# Side-chain recognition in a minibinder for a DUF4412 protein

The target is a DUF4412 domain-containing protein from Caulobacteraceae.

Target sequence: MDPRSRRFLNVFAAAVALAALAAPGRAQAPRMAPDFYMTVAVAGFERPMEVRQSGLKRRTDVATGAVVQTFIADRTRGVLTVMTAAGRRRLAILFPLPQQEANAPLPLDMSMFAEARLNRVGAANVAGRPCTVWRYSGYVGSNGTACATADGVVLQFKPDGRRTPLFQATAITFARQDPTWFNVPPDYQMAVLPGVGGNAPALRAPAAPAVPAR

Starting binder sequence: MVTDEKWQEVINKVNEYQKLAEEKDASVEGIIIYAYLSILLFGVLFKPGSKKYANDFDKYSKILEEKL

Backbone model:
């Protein structure tokens, strides 16, 4: 069925954008967003994800089934750490995190759309924050909309073909995030399994427990 | 285009694998593979046009199912 019923909403959004600037929006590659804590509803997940970001580090806590997995992306070191507890084991598993590749869990930063075409198409309010609605084209072979704050934090991401956003922030607080949030706790063993991803190089085999930075 | 139903199906499979890993006291290798599947799941969820992430997800889902 052709989704022609959506044309009314698209026309309304376009009219708002035309009133604002009357020109194609420049891509707003944010420098560095302030530190934030955010809860994010993601399609198919029963509970919101918790996201903490400080500079080039991001921690995402995800409830999957009975277990919470934690993803710590560190772009300065190029490492994605997955912390999980399964059975009697607490493992912090290291994977490569390519600087330009979004192995980080969420496209929360408008810089991730740097190679896509962006057009400003409106404004919205998400999680109590004003955001600019961008139409993106060519994000990993995909098109859609993203609503981002002036600092470039993506509060809503809706690829074409979906009824609802793939993710949407439910709350966001701009506040300093304690650096210890991005460290592996001392009761987790570090692990790397060479060749698991087929393309991921081994980082380091676990030989000693991680030393937490407090 | 990926529908909401297809995304839910992928999420359900990852949850199933995580549950099986917990119930069977899975090996360290099994735990690492399902952690990698979680990374790939986010790639599939948030890079919907990426054939690489979709293909890797299908591949490692099968490998993990065979090990558990």
């Amino acid at each position: 069925m052709d989704p022609r019923s959506r044309r009314f909403l698209n026309v309304f959004a376009a009219a708002v954008a035309l009133a604002a600037l009357a020109a194609p929006g420049r891509a707003q590659a944010p420098r560095m967003a302030p530190d934030f804590y955010m809860t994010v509803a993601v399609a198919g997940f029963e509970r919101p994800m918790e996201v903490r970001q400080s500079g080039l580090k991001r921690r995402t806590d995800v409830a999957t089934g009975a277990v919470v997995q934690t993803f710590i992306a560190d772009r300065t070191r190029g490492v994605l750490t997955v912390m999980t507890a399964a059975g009697r084991r607490r493992l912090a598993i290291l994977f490569p995190l390519p600087q330009q590749e979004a192995n980080a869990p969420l496209p929360l930063d408008m810089s991730m759309f740097a190679e896509a075409r962006l057009n400003r198409v409106g404004a919205a309010n998400v999680a109590g924050r004003p955001c600019t609605v961008w139409r993106y084209s060519g994000y990993v072979g995909s098109n859609g909309t993203a609503c981002a704050t002036a600092d470039g934090v993506v509060l809503q991401f809706k690829p074409d073909g979906r009824r609802t956003p793939l993710f949407q922030a439910t709350a966001i607080t701009f506040a300093r995030q304690d650096p210890t949030w991005f460290n592996v706790p001392p009761d987790y063993q570090m692990a790397v399994l060479p060749g698991v991803g087929g393309n991921a190089p081994a980082l380091r085999a676990p030989a000693a427990p991680a030393v937490p930075a407090r | 285009m990926v529908t909401d139903e297809k995304w839910q199906e992928v999420i359900n499979k990852v949850n199933e694998y995580q549950k099986l890993a917990e119930e069977k006291d899975a090996s360290v290798e099994g735990i690492i593979i399902y952690a990698y599947l979680s990374i790939l799941l986010f790639g599939v969820l948030f890079k919907p046009g990426s054939k690489k992430y979709a293909n890797d997800f299908d591949k490692y889902s099968k490998i993990l199912e065979e090990k558990l």

Every structure and effect described here comes from a computed prediction of the interface, not from measurement.

## Round 1: Glu22Asp

Glu22Asp, in the binder's first helix, is predicted to strengthen binding and is carried forward. Glutamate rests against target Val67, whereas the shorter aspartate keeps the charge but only grazes Val67 and the target's Ala85 to Gly87 stretch. These lighter contacts do not explain the gain.

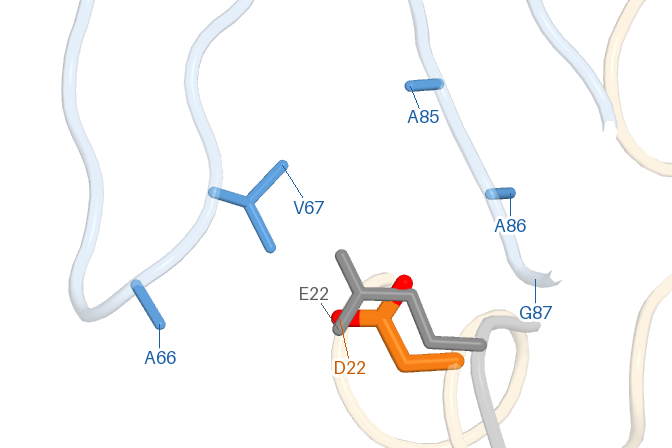
Glu22Asp, with the old side chain in gray, the new one in orange, and target Ala66, Val67, Ala85, Ala86 and Gly87 in blue. These views use one predicted model apiece and draw its polar contacts as dashes; only those that persist from model to model count as bonds in the text.

## Round 2: Leu41Met

With Leu41Met in the second helix, the binder ranks far better and becomes the best design so far. Leucine scarcely reaches target Phe45, while methionine settles against it, probably because a longer, flexible chain can follow the aromatic ring. Elsewhere, binder Asn15 meets target Thr64, and binder Asp22 gains a hydrogen bond to the backbone of target Gly87.

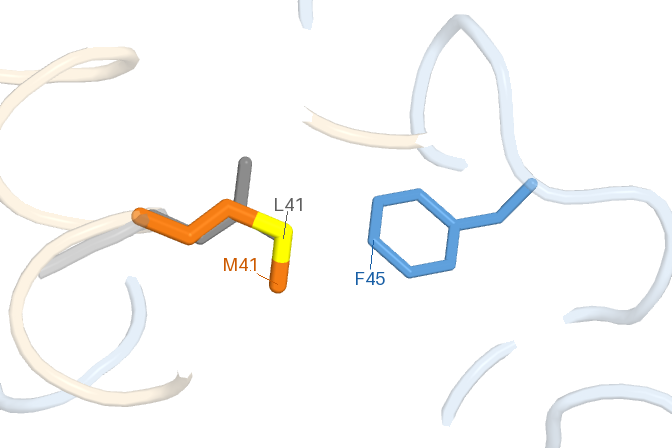
Leu41Met beside target Phe45.

## Round 3: Ile39Leu

Ile39Leu, also in the second helix, scores far below the best design so far and is dropped. Leucine keeps isoleucine's contacts with target Leu80, Val82 and Phe95 and adds Phe71. However, binder Ala35 and Ser38 part from target Phe95 and Phe71, respectively, and binder Gly49 loses its backbone hydrogen bond to target Val140. Moving the side chain's branch point may change how the helix sits on the target's strands.

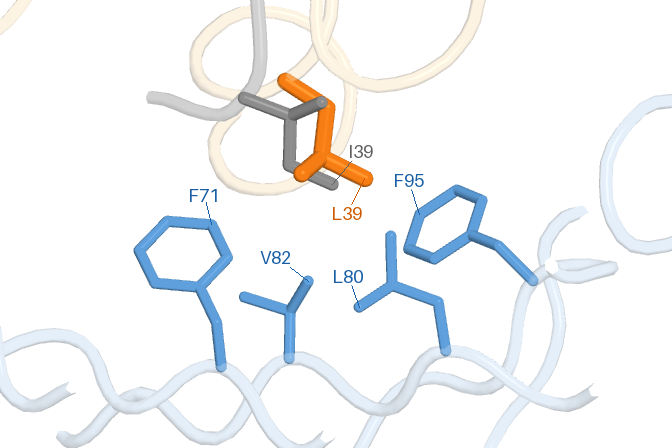
Ile39Leu among target Phe71, Leu80, Val82 and Phe95.

## Round 4: Val28Leu

Val28Leu is predicted to impair binding, so valine stays. From early in the second helix, valine touches target Arg89 and Leu91, but leucine retains only Leu91. The compact, β-branched shape appears to fit this strand better.

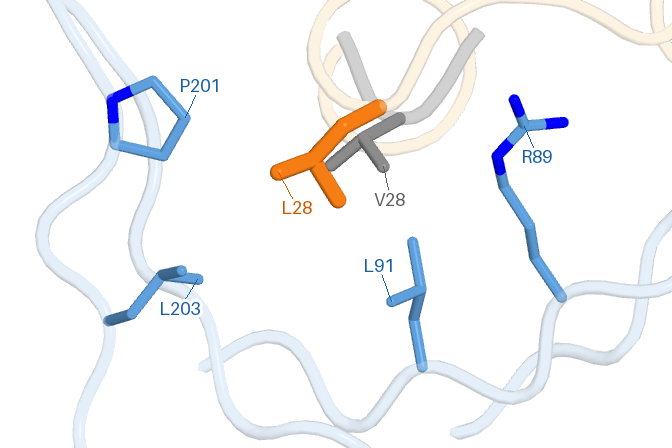
Val28Leu with target Arg89, Leu91, Pro201 and Leu203.

## Round 5: Tyr34Arg

The second-helix mutation Tyr34Arg leaves the ranking about the same and is not kept. Tyrosine lies against target Gln69, while arginine hydrogen-bonds to target Thr84. That bond may be offset by losses nearby: binder Asp22 gives up its bond to target Gly87, and binder Asp25 its salt bridge with target Arg88.

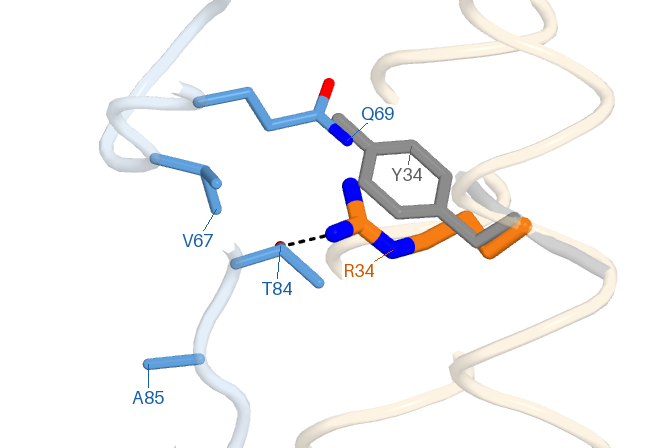
Tyr34Arg near target Val67, Gln69, Thr84 and Ala85.

## Round 6: Gly49Tyr

A binder carrying Gly49Tyr, in the loop after the second helix, is predicted to bind far more weakly, and glycine remains. The glycine backbone hydrogen-bonds to the backbone of target Val140, whereas tyrosine finds no lasting partner. Binder Pro48 also replaces binder Lys47 against Val140. Glycine allows backbone angles that other residues resist, and the loop may need them to make this bond.

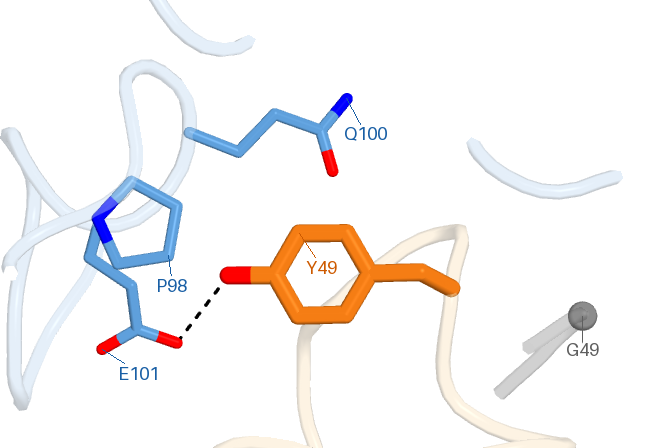
Gly49Tyr, with the old binder laid onto the new pose, near target Pro98, Gln100 and Glu101.

## Round 7: Phe42Tyr

Phe42Tyr, in the second helix, scores about level with the best design so far and is not adopted. Phenylalanine occupies a hydrophobic pocket formed by target Phe45, Met49, Val62, Phe71, Pro105 and Leu106. Tyrosine loses Val62 and Leu106, and some contacts elsewhere lapse, including that of binder Asn15 with target Thr64. Keeping the aromatic ring seems to be enough here.

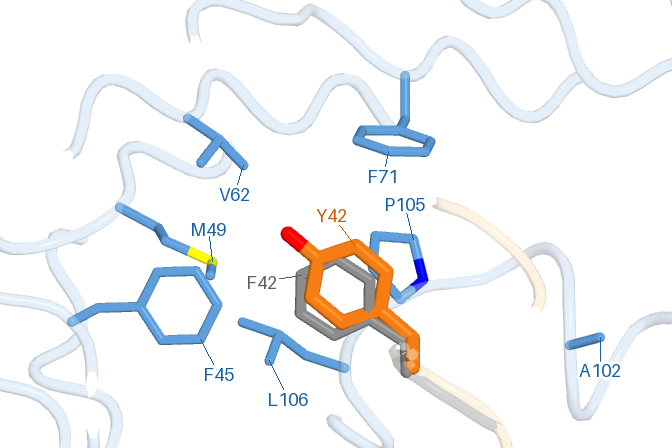
Phe42Tyr among target Phe45, Met49, Val62, Phe71, Pro105 and Leu106.

## Round 8: Ile32Tyr

Ile32Tyr ranks worse, and the second helix keeps its isoleucine. Both side chains touch target Ile93 and Leu193, with tyrosine exchanging target Ala191 for Phe95 and Val196. The contacts show no clear cause, though a bulky ring with a polar tip may suit this nonpolar patch less well.

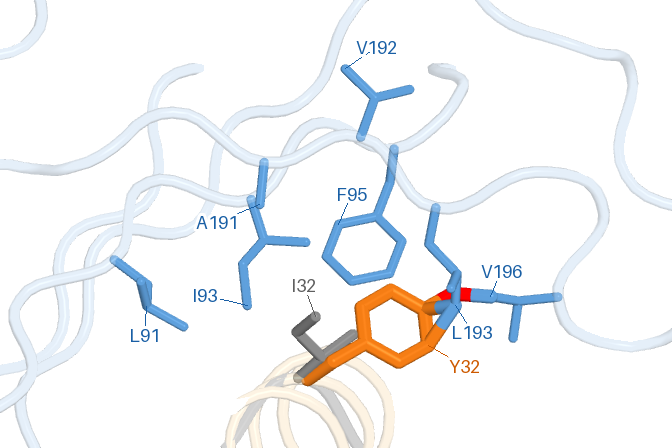
Ile32Tyr with target Ile93, Phe95, Ala191, Leu193 and Val196.

## Round 9: Ala21Arg

In the first helix, Ala21Arg is predicted to weaken binding and is set aside. Alanine only brushes target Ala86. Arginine leans on it and hydrogen-bonds to target Thr84 and the Ala85 backbone. Meanwhile, binder Asn15, Asp22 and Asp25 lose their respective links to target Thr64, Gly87 and Arg88. Each of these losses is tolerated in round 5 or 7, so the cost may lie in their combination or in accommodating a long, charged chain.

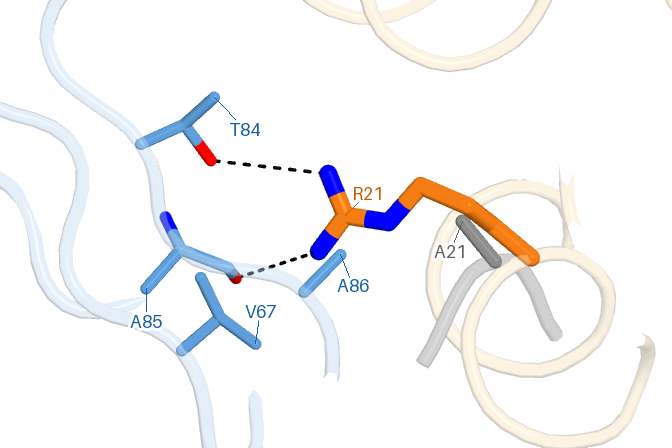
Ala21Arg beside target Val67, Thr84, Ala85 and Ala86.

## Round 10: Ile39Met

Ile39Met scores below the best design so far and is discarded. Methionine holds target Leu80 and Phe95 but loses Val82, and the binder shifts. Its first helix gains contacts, while its Tyr34, Ser38 and Met41 leave target Gln69, Phe71 and Phe45, respectively. Together with Ile39Leu, this suggests that isoleucine's shape seats the second helix in a way that hydrophobicity alone cannot.

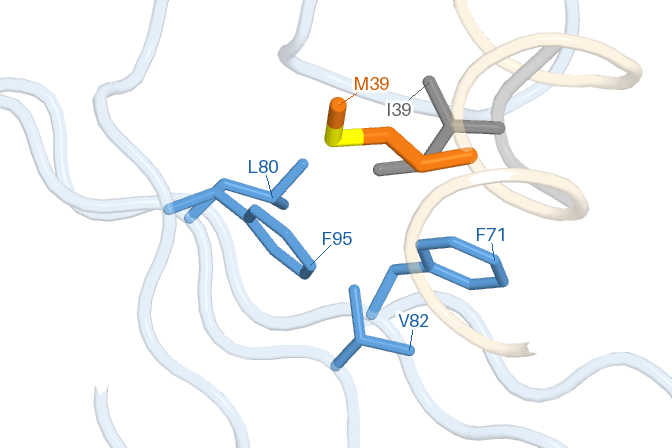
Ile39Met among target Phe71, Leu80, Val82 and Phe95.

## Round 11: Phe42Leu

Phe42Leu is predicted to impair binding severely, so phenylalanine is retained. Of the target pocket around the ring, leucine reaches only Phe71 and Pro105. Binder Trp7 also loses a hydrogen bond to the backbone of target Ala43. Since tyrosine is tolerated, the likely problem is that leucine fills too little of the pocket.

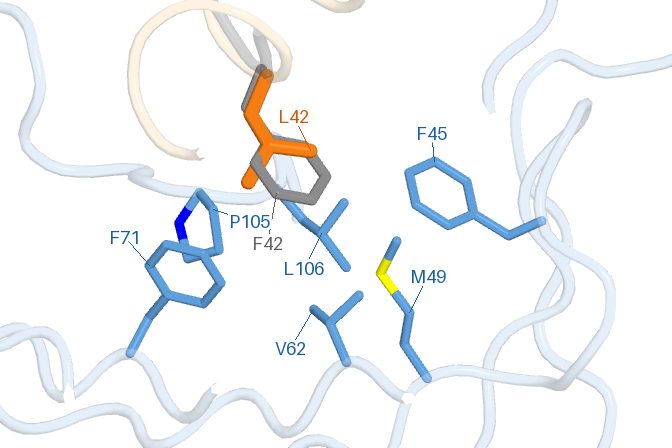
Phe42Leu with target Phe45, Met49, Val62, Phe71, Pro105 and Leu106.

## Round 12: Gly49Leu

The loop mutation Gly49Leu ranks far worse and is dropped. This variant cannot be placed reliably on the target, so the fate of the backbone bond to target Val140 is unknown. The outcome resembles that of Gly49Tyr and is consistent with a loop that needs glycine.

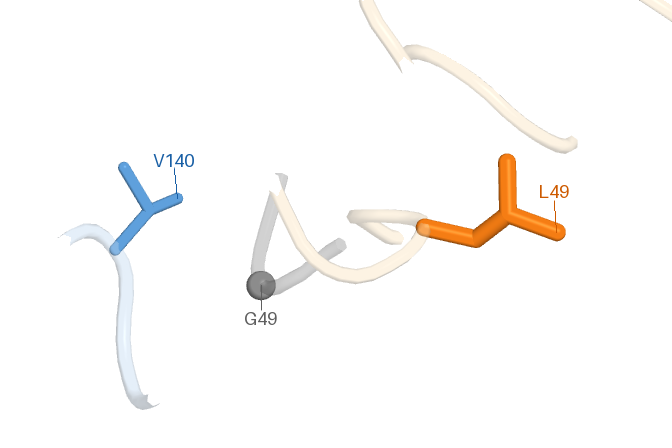
Gly49Leu, with the variant laid onto the earlier design's pose, beside target Val140.

## Round 13: Ser38Leu

With Ser38Leu in the second helix, the binder is predicted to bind more tightly, and the mutation joins Glu22Asp and Leu41Met. Serine hydrogen-bonds to target Gln69 and touches target Phe71. Leucine lies against both, and binder Tyr34 now supplies a hydrogen bond to Gln69. The gain plausibly comes from adding nonpolar surface beside Phe71 while the glutamine still has a polar partner.

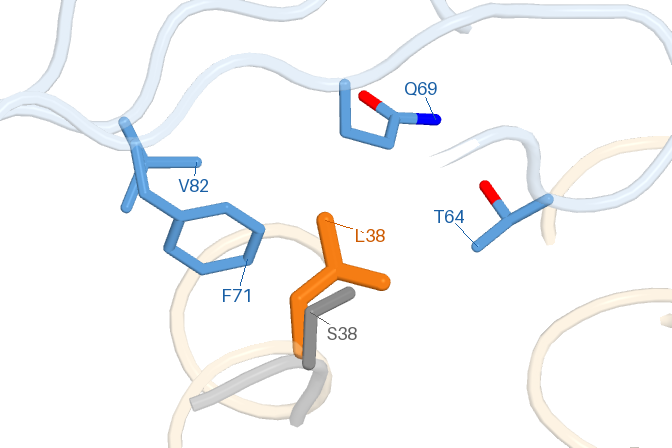
Ser38Leu near target Thr64, Gln69, Phe71 and Val82.

## Round 14: Phe42Leu

Phe42Leu, now made alongside binder Leu38, scores far below the best design so far and is not kept. In this background, phenylalanine contacts target Met49, Val62, Phe71, Pro105 and Leu106, while leucine meets only target Phe45 and Pro105. Extra bulk one helical turn away apparently cannot substitute for the ring.

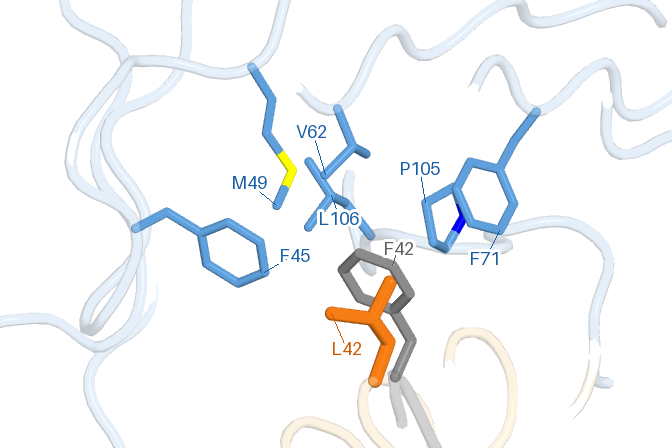
Phe42Leu among target Phe45, Met49, Val62, Phe71, Pro105 and Leu106.

## Round 15: Lys47Asn

Predicted binding is essentially unchanged by Lys47Asn, and the binder's loop keeps lysine. Either residue touches target Val140, and asparagine adds a hydrogen bond to target Tyr139. The new bond may do little more than replace bonds to water.

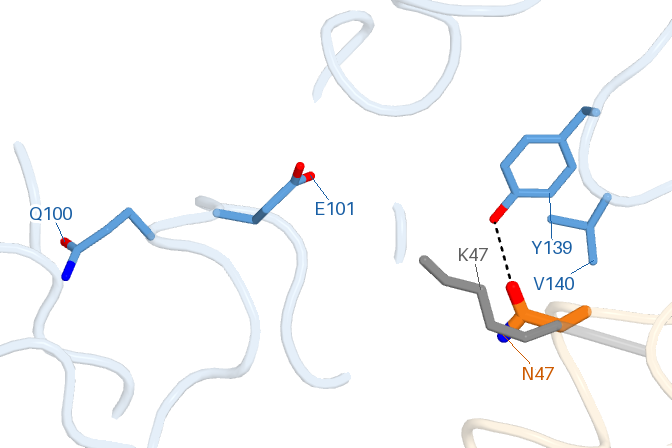
Lys47Asn with target Gln100, Glu101, Tyr139 and Val140.

## Round 16: Ala21Leu

Ala21Leu ranks about even with the best design so far, so alanine stays. Alanine skims target Gly87, and leucine makes only glancing contact with target Ala86 and Gly87. Neither leucine nor arginine helps at this position, suggesting that added size has little to offer.

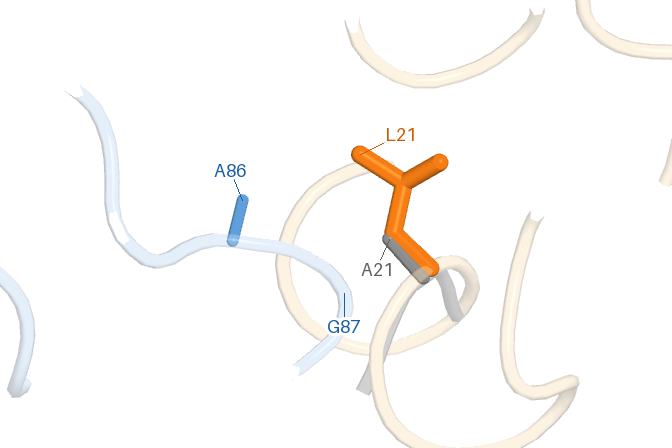
Ala21Leu beside target Ala86 and Gly87.

## Round 17: Trp7Arg

Trp7Arg, in the first helix, is predicted to improve binding and is carried forward. Tryptophan touches target Phe45 and hydrogen-bonds to the backbone of target Ala43. Arginine instead lies against target Leu166, close to the like charge of target Arg162, which would ordinarily be unfavorable.

The benefit may therefore be indirect. Binder Leu45 now meets target Phe45, binder Val28 meets target Leu91, and binder Asp25 bonds to the backbone of target Arg88. Other contacts disappear, including the bond from binder Tyr34 to target Gln69, so the explanation is uncertain.

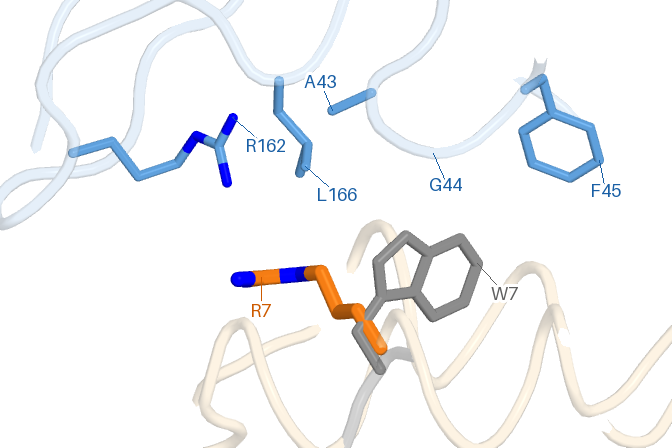
Trp7Arg near target Ala43, Gly44, Phe45, Arg162 and Leu166.

## What the predictions favor

The best design overall combines Trp7Arg, Glu22Asp, Ser38Leu and Leu41Met. It ranks far better than the start, and its interface is predicted with confidence.

Final sequence: MVTDEKRQEVINKVNEYQKLADEKDASVEGIIIYAYLLILMFGVLFKPGSKKYANDFDKYSKILEEKL

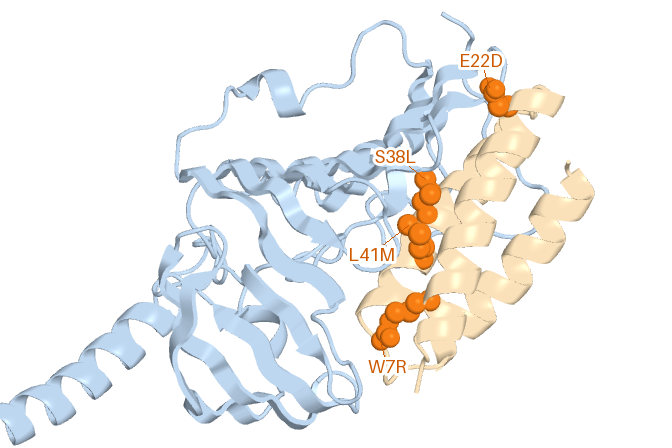
The whole final complex, with the target in pale blue, the binder in pale orange, and side chains that differ from the start as orange spheres.

The predictions favor a closely fitted hydrophobic face on the binder's second helix. It calls for an aromatic ring at 42 in the pocket around target Met49 and Phe71, methionine at 41 to reach target Phe45, and leucine at 38 against target Gln69 and Phe71. The binder's β-branched Val28, Ile32 and Ile39 outrank every replacement tried. Binder Phe46 also sits among hydrophobic target residues, including Phe157 and Phe167, although no mutation tests it.

Outside this helix, the predictions favor binder Gly49, whose backbone pairs with target Val140, along with aspartate over glutamate at 22 and arginine over tryptophan at 7. They argue against leucine at 39 or 42, bulky residues at 49, and arginine at 21. New hydrogen bonds from binder positions 21, 34 and 47 bring no predicted gain, so shape and fit appear to be the better guide for this target.